The target was a four helix bundle protein from Bacteroidota.

Target sequence: MNEVASNVIPDRTFRFAQKIVGLCRWLQQEKKEYVLSKQLLRSGTSIGANSREAQEAESKADFIHKFSIANKESIETNYWLELLEASELILDYPDYQEVMEEGKEIKNILTSIIRTSKGVRKS

Starting minibinder sequence: MEEEIEEFLKIIGDDDAEELFEDIKKAAKESEGKSESRRRIIKEFLQAFLFFVRRQAKKKEAKKQ

Predicted complex (target, then binder):
């Protein structure tokens, strides 16, 4: 009862998407950066979107597929964030380190779960 | 939440879905004592999986009619 009520709000991937929107808006407004920010916005918000689509999956294969897409988007998101940091485009954004840390956490967990669930083949 | 998932999995009777649940539970166990962010992400996966198996169980019971 209480856990359901207290945890309905914290979809971490949705909250992460909100942070990505804020960062991308800041990049466009304060840095006039429109190219990388557009890529980051698409990939960063797609993680949570695919997670929600998995709730509506019609099969186990569809469920795993949606989370596999979320994992791929998390890897891309971390690439854009690292590129923006290396390019010194986000260093003066107040919460950029927190955004990067959350991106890494999401990616690491998604990668671990998806690799295990797909029965990673030894080669 | 895990008890609810187990009940729906019994209705579905699908080994692959049970394996996925075990993988998520393993990740959840490894997250104990870790950051709050990591634990919340794992919980989000558990919630998504709960909704998925609930739907699958309802579909299986509807097909029996």
């Amino acid at each position: 009862m209480n856990e359901v009520a207290s945890n309905v709000i914290p979809d971490r991937t949705f909250r992460f998407a909100q942070k990505i929107v804020g960062l991308c808006r800041w990049l466009q407004q304060e840095k006039k950066e429109y190219v990388l920010s557009k890529q980051l916005l698409r990939s960063g918000t797609s993680i949570g979107a695919n997670s929600r689509e998995a709730q509506e999956a019609e099969s186990k294969a569809d469920f795993i597929h949606k989370f596999s897409i979320a994992n791929k988007e998390s890897i891309e998101t971390n690439y854009w964030l690292e590129l923006l940091e290396a390019s010194e485009l986000i260093l003066d954004y107040p919460d950029y380190q927190e955004v990067m840390e959350e991106g890494k956490e999401i990616k690491n967990i998604l990668t671990s779960i998806i690799r295990t669930s797909k029965g990673v083949r030894k080669s | 939440m895990e008890e609810e998932i187990e009940e729906f999995l019994k209705i579905i009777g699908d080994d692959d879905a049970e394996e996925l649940f075990e993988d998520i539970k393993k990740a959840a166990k490894e997250s104990e004592g870790k950051s709050e962010s990591r634990r919340r992400i794992i919980k989000e996966f558990l919630q998504a999986f709960l909704f998925f198996v609930r739907r699958q169980a309802k579909k299986k019971e509807a097909k029996k009619q």

All structures and binding outcomes described here were computed, not measured.

The D23Q+R38K mutant underperformed the starting design in predicted binding. Neither protein could be placed reliably on the target, so no contacts explained the effect of these replacements in binder helices 2 and 3. The starting design remained the baseline.

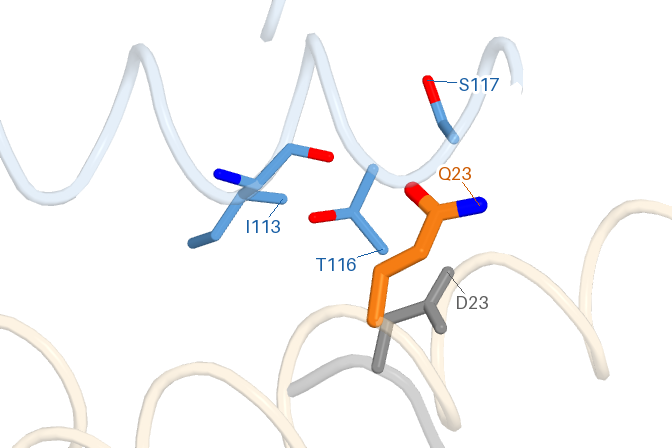
D23Q near target Ile113, Thr116 and Ser117, with the old side chain gray, the new one orange and target residues blue. Dashes in these pictures mark polar contacts in a single prediction; the discussion ignores those that don't recur across predictions.

With S37T+R55K+Q56M, predicted affinity improved, and this mutant became the baseline. The binder now had a credible position on the target. In helix 3, its Thr37 hydrogen-bonded to target Arg12 and lay against Glu102 and Glu105. Its Lys55 formed salt bridges with target Glu56 and Glu58 and a hydrogen bond to the Glu56 backbone. Binder Met56 made no lasting contact, although the three effects could not be separated.

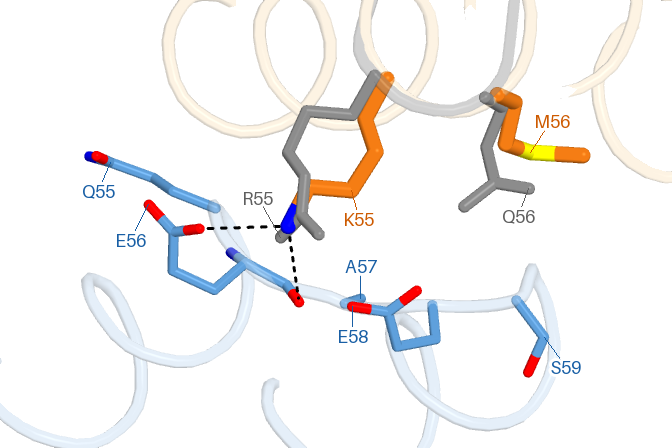
R55K and Q56M beside the target stretch from Gln55 to Ser59.

Compared with the baseline, the binder carrying D23N+R40E showed a gain in predicted affinity, and both replacements were kept. Binder Arg40 had held a positive charge close to target Arg12 and Arg15, whereas Glu40 formed salt bridges with both. Turning repulsion into attraction plausibly helped. However, binder Asn23 also added target Ser117 to its existing Thr116 contact, and binder Arg38 came to rest against target Glu105.

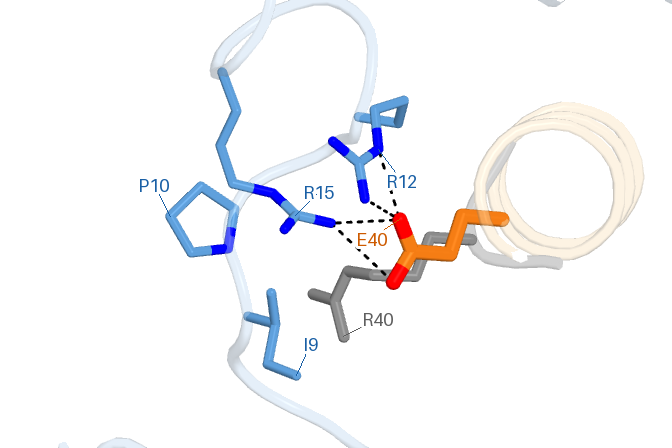
R40E with target Ile9, Pro10, Arg12 and Arg15.

Had E44D+F51I been adopted, the target would have been held far more weakly, according to the prediction. Glu44, in binder helix 3, had hydrogen-bonded to target Thr13 and Ser51 and to the backbone of Arg12 and Thr13. Asp44, one methylene shorter, kept only the Arg12 backbone bond and still lay near the negative charge of target Asp11. Binder Ile51 touched target Gln55 as Phe51 had, so lost reach at position 44 seemed the likelier cause.

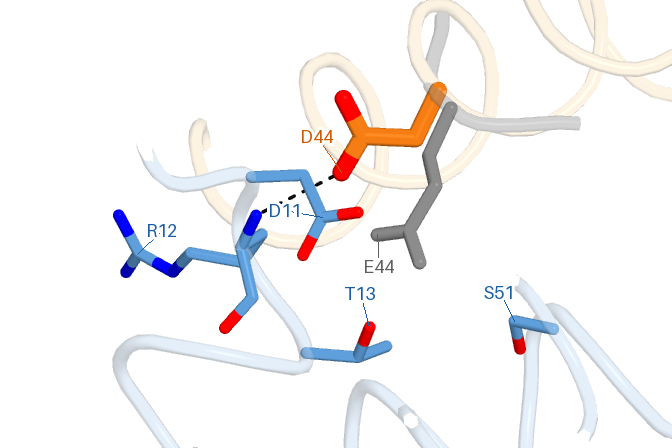
E44D among target Asp11, Arg12, Thr13 and Ser51.

Relative to the baseline, L20I+E44D+A48S was predicted to bind far worse. Binder Asp44 again lost the bonds to target Thr13 and Ser51, and Ile20 lost contact with target Lys60. Binder Ala48 had nestled against target Phe63 and Phe67; Ser48 gave up Phe63 and hydrogen-bonded to target Gln55. A hydroxyl may have suited this aromatic patch poorly, though its effect was not isolated.

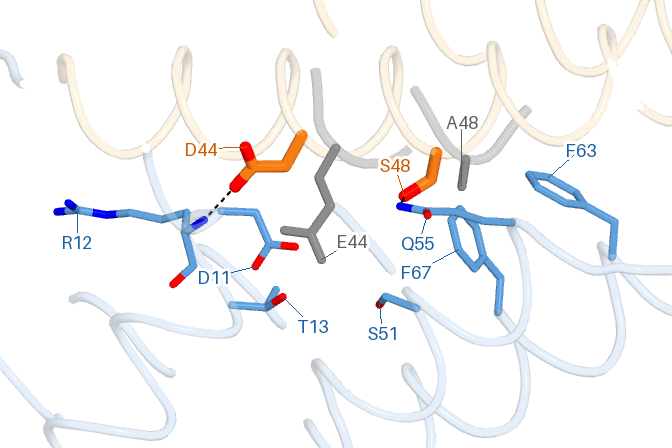
E44D and A48S with target residues including Thr13, Ser51, Gln55, Phe63 and Phe67.

The E44D+F45Y+A48S mutant fell far short of the baseline in modelled binding and had no dependable placement on the target. In the baseline, binder Phe45 lay against target Phe63, Phe67 and Ile113, sharing the two rings with binder Ala48. Adding two hydroxyls at this nonpolar patch while shortening binder Glu44 may have disturbed neighbouring anchors at once.

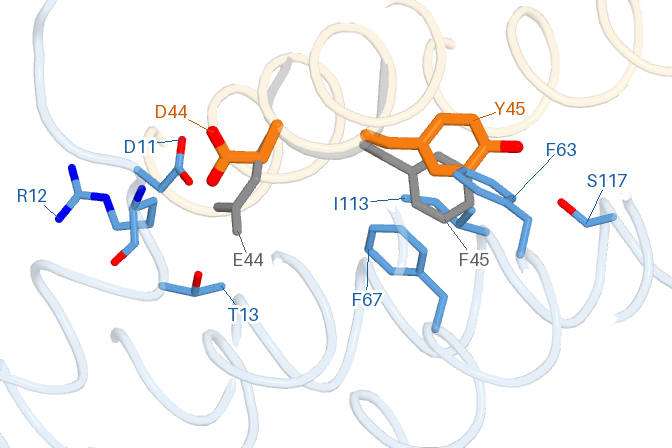
E44D and F45Y laid onto the baseline's pose, near target Arg12, Thr13, Phe63, Phe67 and Ile113.

For R38H+F52V, computed affinity worsened sharply, and the binding geometry became uncertain. Binder Arg38 had formed a salt bridge with target Glu105, while Phe52 had spread its ring across target Ala57, Ser59, Lys60 and Phe63. A mostly neutral histidine would be unlikely to keep that bridge, and the small valine probably could not cover the same surface.

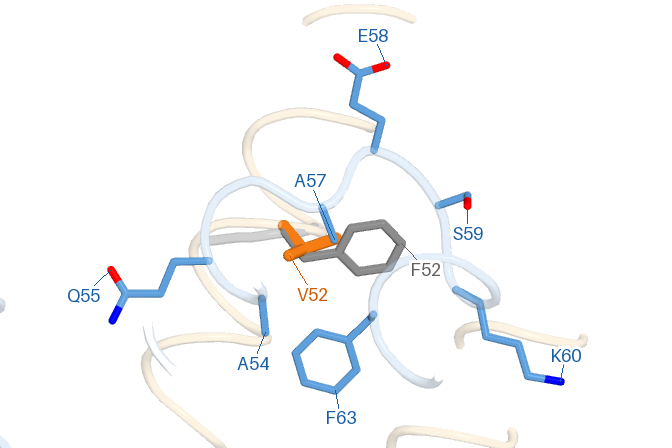
F52V with target residues including Ala57, Ser59, Lys60 and Phe63.

Against the baseline, the binder carrying D16Y+E44K+F45N showed a large loss of predicted affinity and could not be positioned with confidence. Binder Asp16 had touched target Lys60, and tyrosine removed its complementary charge. Binder Lys44 would bring a positive charge toward target Arg12, and Asn45 would offer a small polar group to a hydrophobic patch. Any of these could have contributed.

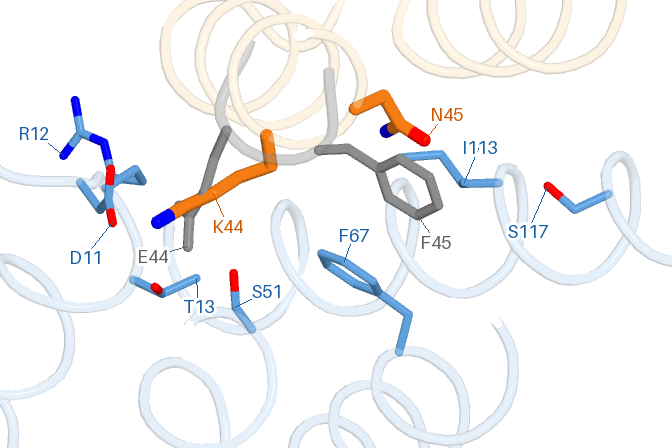
E44K and F45N laid onto the baseline's pose, near target Asp11, Arg12, Thr13, Phe67 and Ile113.

With L20M+F51L+F52Q, the binder was expected to hold the target far more weakly, and no trustworthy arrangement of the pair emerged. Binder Leu20 had contacted target Lys60, Phe63 and Ile64, and Phe51 and Phe52 had covered the adjoining surface. Losing Phe52 had again accompanied a large drop, which suggested, without proving, that its ring mattered.

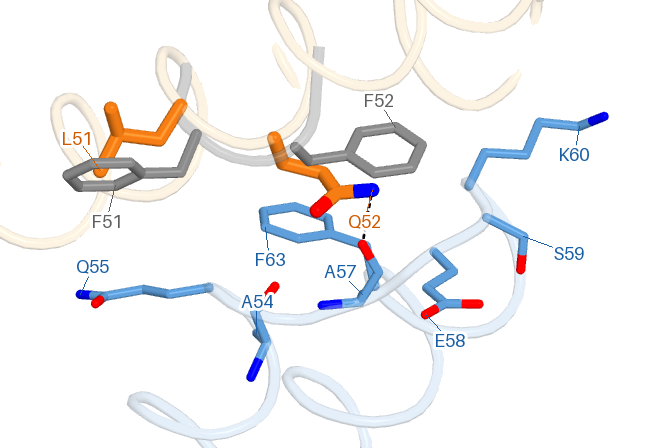
F52Q and F51L beside target Gln55, Ala57, Ser59, Lys60 and Phe63.

A27L+R38T was predicted to bind far better than the baseline and took its place. In binder helix 2, Ala27 had reached only target Ile113, whereas the longer Leu27 also met Ser112. Binder Thr38 exchanged the salt bridge with target Glu105 for contact with Ile109. Elsewhere, binder Ile24 gained target Thr116 and binder Thr37 hydrogen-bonded to Glu105, while binder Ile42 and Glu44 lost their links to target Ile113 and Ser51, respectively. Better nonpolar packing along the target helix was a plausible explanation, with the credit belonging to the pair.

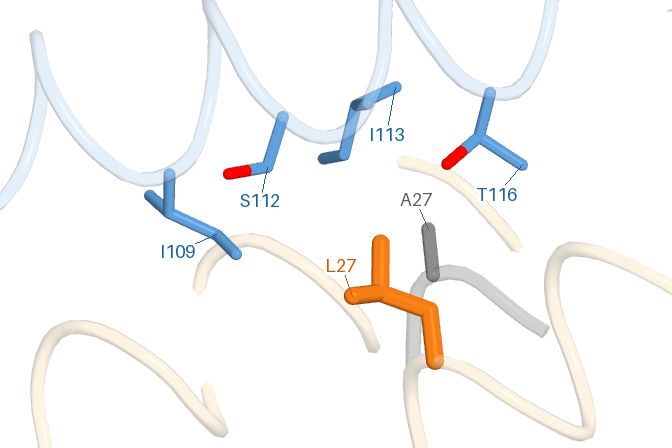
A27L facing target Ile109, Ser112, Ile113 and Thr116.

The E44D+F45Y mutant greatly underperformed the new baseline in predicted binding. Binder Asp44 lost the hydrogen bonds to target Thr13 and only grazed Asp11 and Arg12. Binder Tyr45 kept the contacts of phenylalanine and added a hydrogen bond to target Ser117. The shortened acid was therefore again the likelier culprit, although other contacts also changed, including loss of the bridge from binder Lys55 to target Glu58.

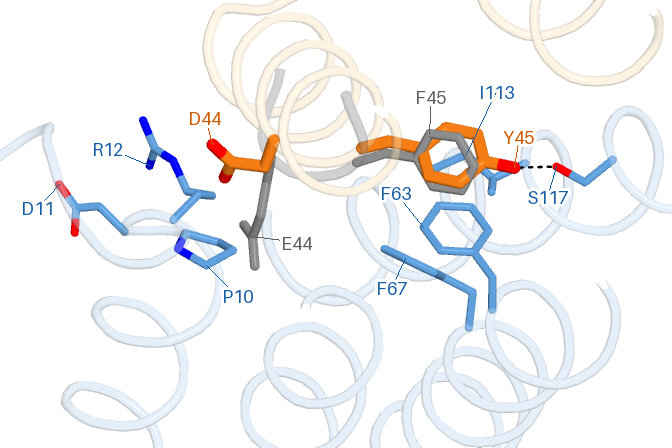
F45Y and E44D with target Asp11, Arg12, Phe63, Phe67, Ile113 and Ser117.

With L27Y+F51Q, modelled affinity worsened. Binder Tyr27 still met target Ser112 and Ile113, and Gln51 still met target Gln55, so the local contacts did not explain the result. Binder Ile41 did lose target Ile106 and Leu110, and binder Ile42 lost target Ile109, hinting at looser hydrophobic packing.

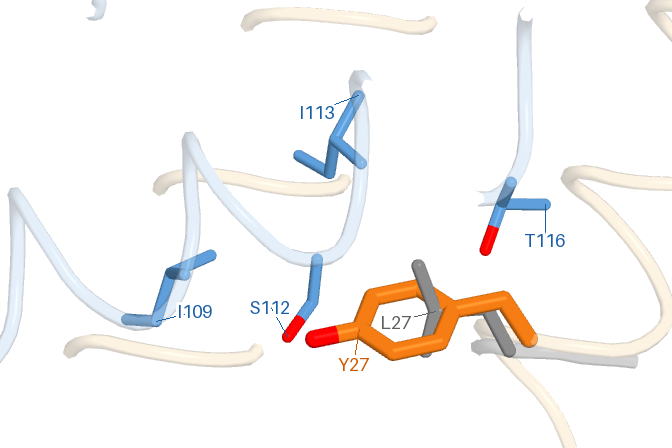
L27Y next to target Ile109, Ser112, Ile113 and Thr116.

The binder carrying I41T+Q47E showed essentially no change in predicted affinity, and the baseline was retained. Binder Ile41 had contacted target Arg12, Ile106, Ile109 and Leu110; the smaller Thr41 kept only the latter two. Binder Gln47 had scarcely reached target Asp11, and Glu47 put a like charge near it. New contacts elsewhere, including a hydrogen bond from binder Glu19 to target Ser123, may have offset these apparent costs.

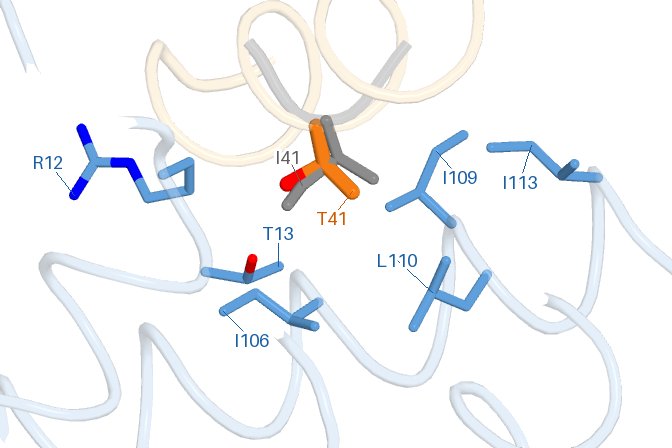
I41T among target Arg12, Ile106, Ile109 and Leu110.

Had L27H+S35R been adopted, the predicted hold on the target would have been far weaker. In a binder loop, Ser35 had only brushed target Glu105, and Arg35 formed salt bridges with both Glu101 and Glu105. Binder His27 hydrogen-bonded to target Ser112 and still touched Ile113. Yet the binder shifted, and its Leu20, Ile24 and Ile41 lost target Ser117, Thr116 and Leu110, respectively. The new polar bonds apparently did not repay the lost packing.

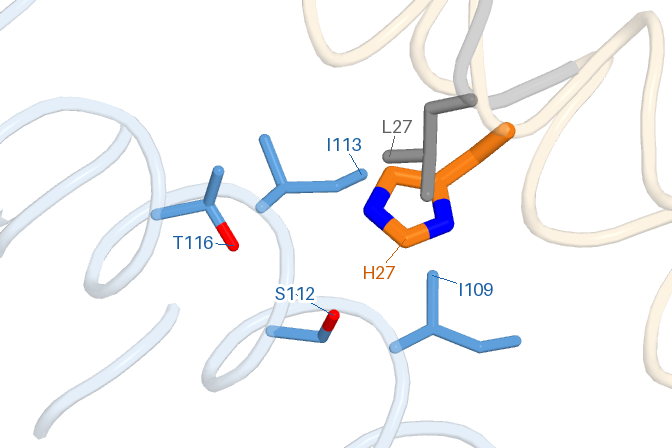
L27H alongside target Ile109, Ser112, Ile113 and Thr116.

Relative to the baseline, T37R+I41Y was expected to bind worse. Binder Arg37 formed salt bridges with target Glu98, Glu102 and Glu105, but also approached the positive charges of target Arg12 and Lys19. Binder Tyr41 hydrogen-bonded to Glu102 but gave up target Leu110, and binder Thr38 lost target Ile109. Repulsion and disturbed packing may have outweighed the added bonds.

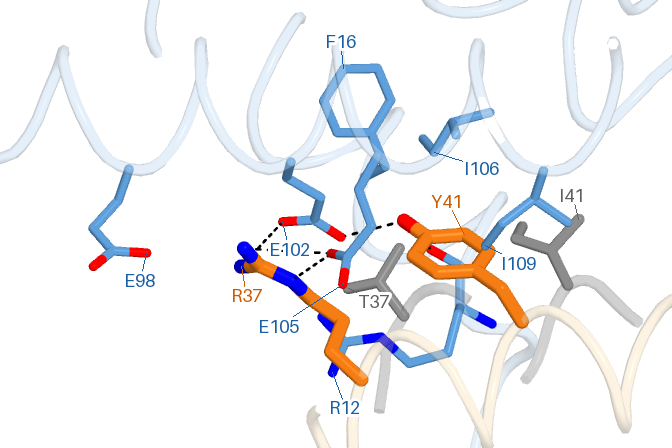
I41Y and T37R with target Arg12, Glu98, Glu102, Glu105, Ile106 and Ile109.

The D16N+L27E+K59Y mutant lagged far behind the baseline in computed binding. Binder Asn16, now uncharged, kept only a marginal contact with target Lys60. Binder Glu27 hydrogen-bonded to target Thr116 but abandoned Ser112 and Ile113, consistent with a carboxylate being a poor substitute for leucine there. Binder Tyr59 lost the faint contact that lysine had made with target Glu58, and the bridge from binder Lys55 to Glu58 also disappeared.

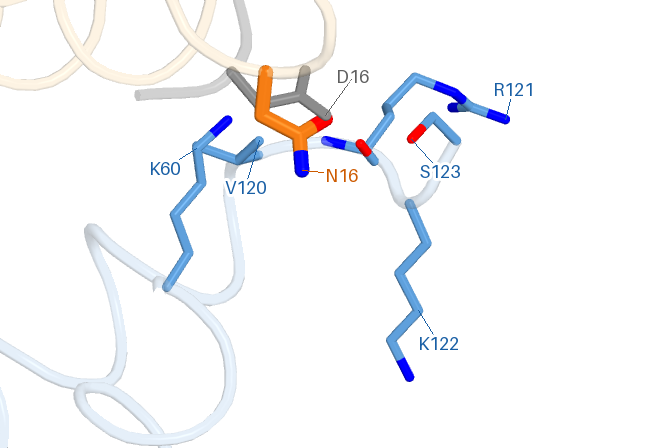
D16N near target Lys60 and the stretch from Val120 to Ser123.

For L27M+T37Y, predicted affinity worsened greatly. Binder Met27 kept target Ser112 and Ile113. Binder Tyr37 added contacts with target Glu102 and Ile106 but lost threonine's hydrogen bond to Glu105. Binder Ile24 and Ile41 lost target Thr116 and Leu110, respectively, and binder Lys55 lost its bond to the target Glu56 backbone. The bulky ring may have unsettled the fit, though methionine could have shared the blame.

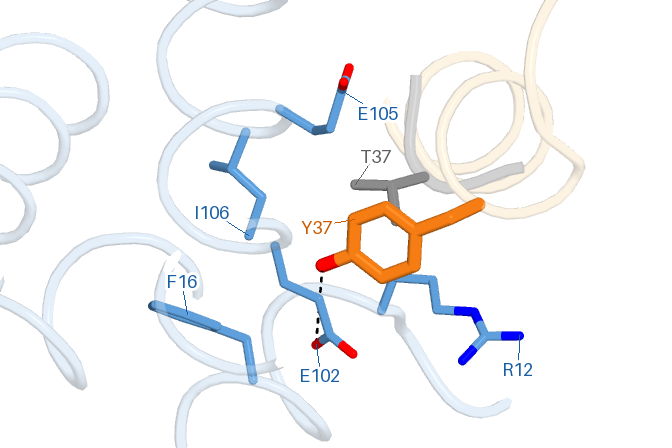
T37Y among target Arg12, Phe16, Glu102, Glu105 and Ile106.

The best design overall thus carried D23N+A27L+S37T+R38T+R40E+R55K+Q56M. It had a confidently modelled interface and was predicted to bind far better than the starting design.

Final sequence: MEEEIEEFLKIIGDDDAEELFENIKKLAKESEGKSETTREIIKEFLQAFLFFVRKMAKKKEAKKQ

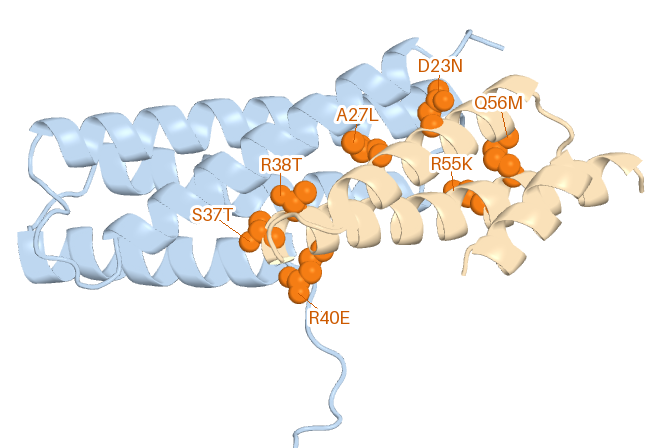
The whole final complex, with the target pale blue, the binder pale orange and side chains that differ from the start as orange spheres.

The predictions favored a binder with a hydrophobic centre on helix 3. Binder Phe45, the small Ala48, Phe49 and Phe52 covered the region around target Phe63 and Phe67, while binder Thr38, Ile41 and Ile42 gathered around target Ile109. From helix 2, leucine at position 27 met target Ser112 and Ile113, with binder Asn23 and Ile24 against target Thr116. Around this centre, the favored binder side chains were polar and matched to their partners: Thr37 for target Glu105, an acid at 40 for target Arg12 and Arg15, a glutamate at 44 long enough to reach target Thr13, and Lys55 for target Glu56 and Glu58. Binder Asp14 and Asp16 flanked target Lys60.

The predictions disfavored mutants that shortened or reversed the charge of binder Glu44, added polarity at 45 or 48, removed the rings at 51 or 52, replaced Leu27, or put a large side chain at 37. Because replacements were always made in groups, these preferences remained inferences. Extra salt bridges and hydrogen bonds repeatedly failed to improve predicted binding when packing was lost at several other positions.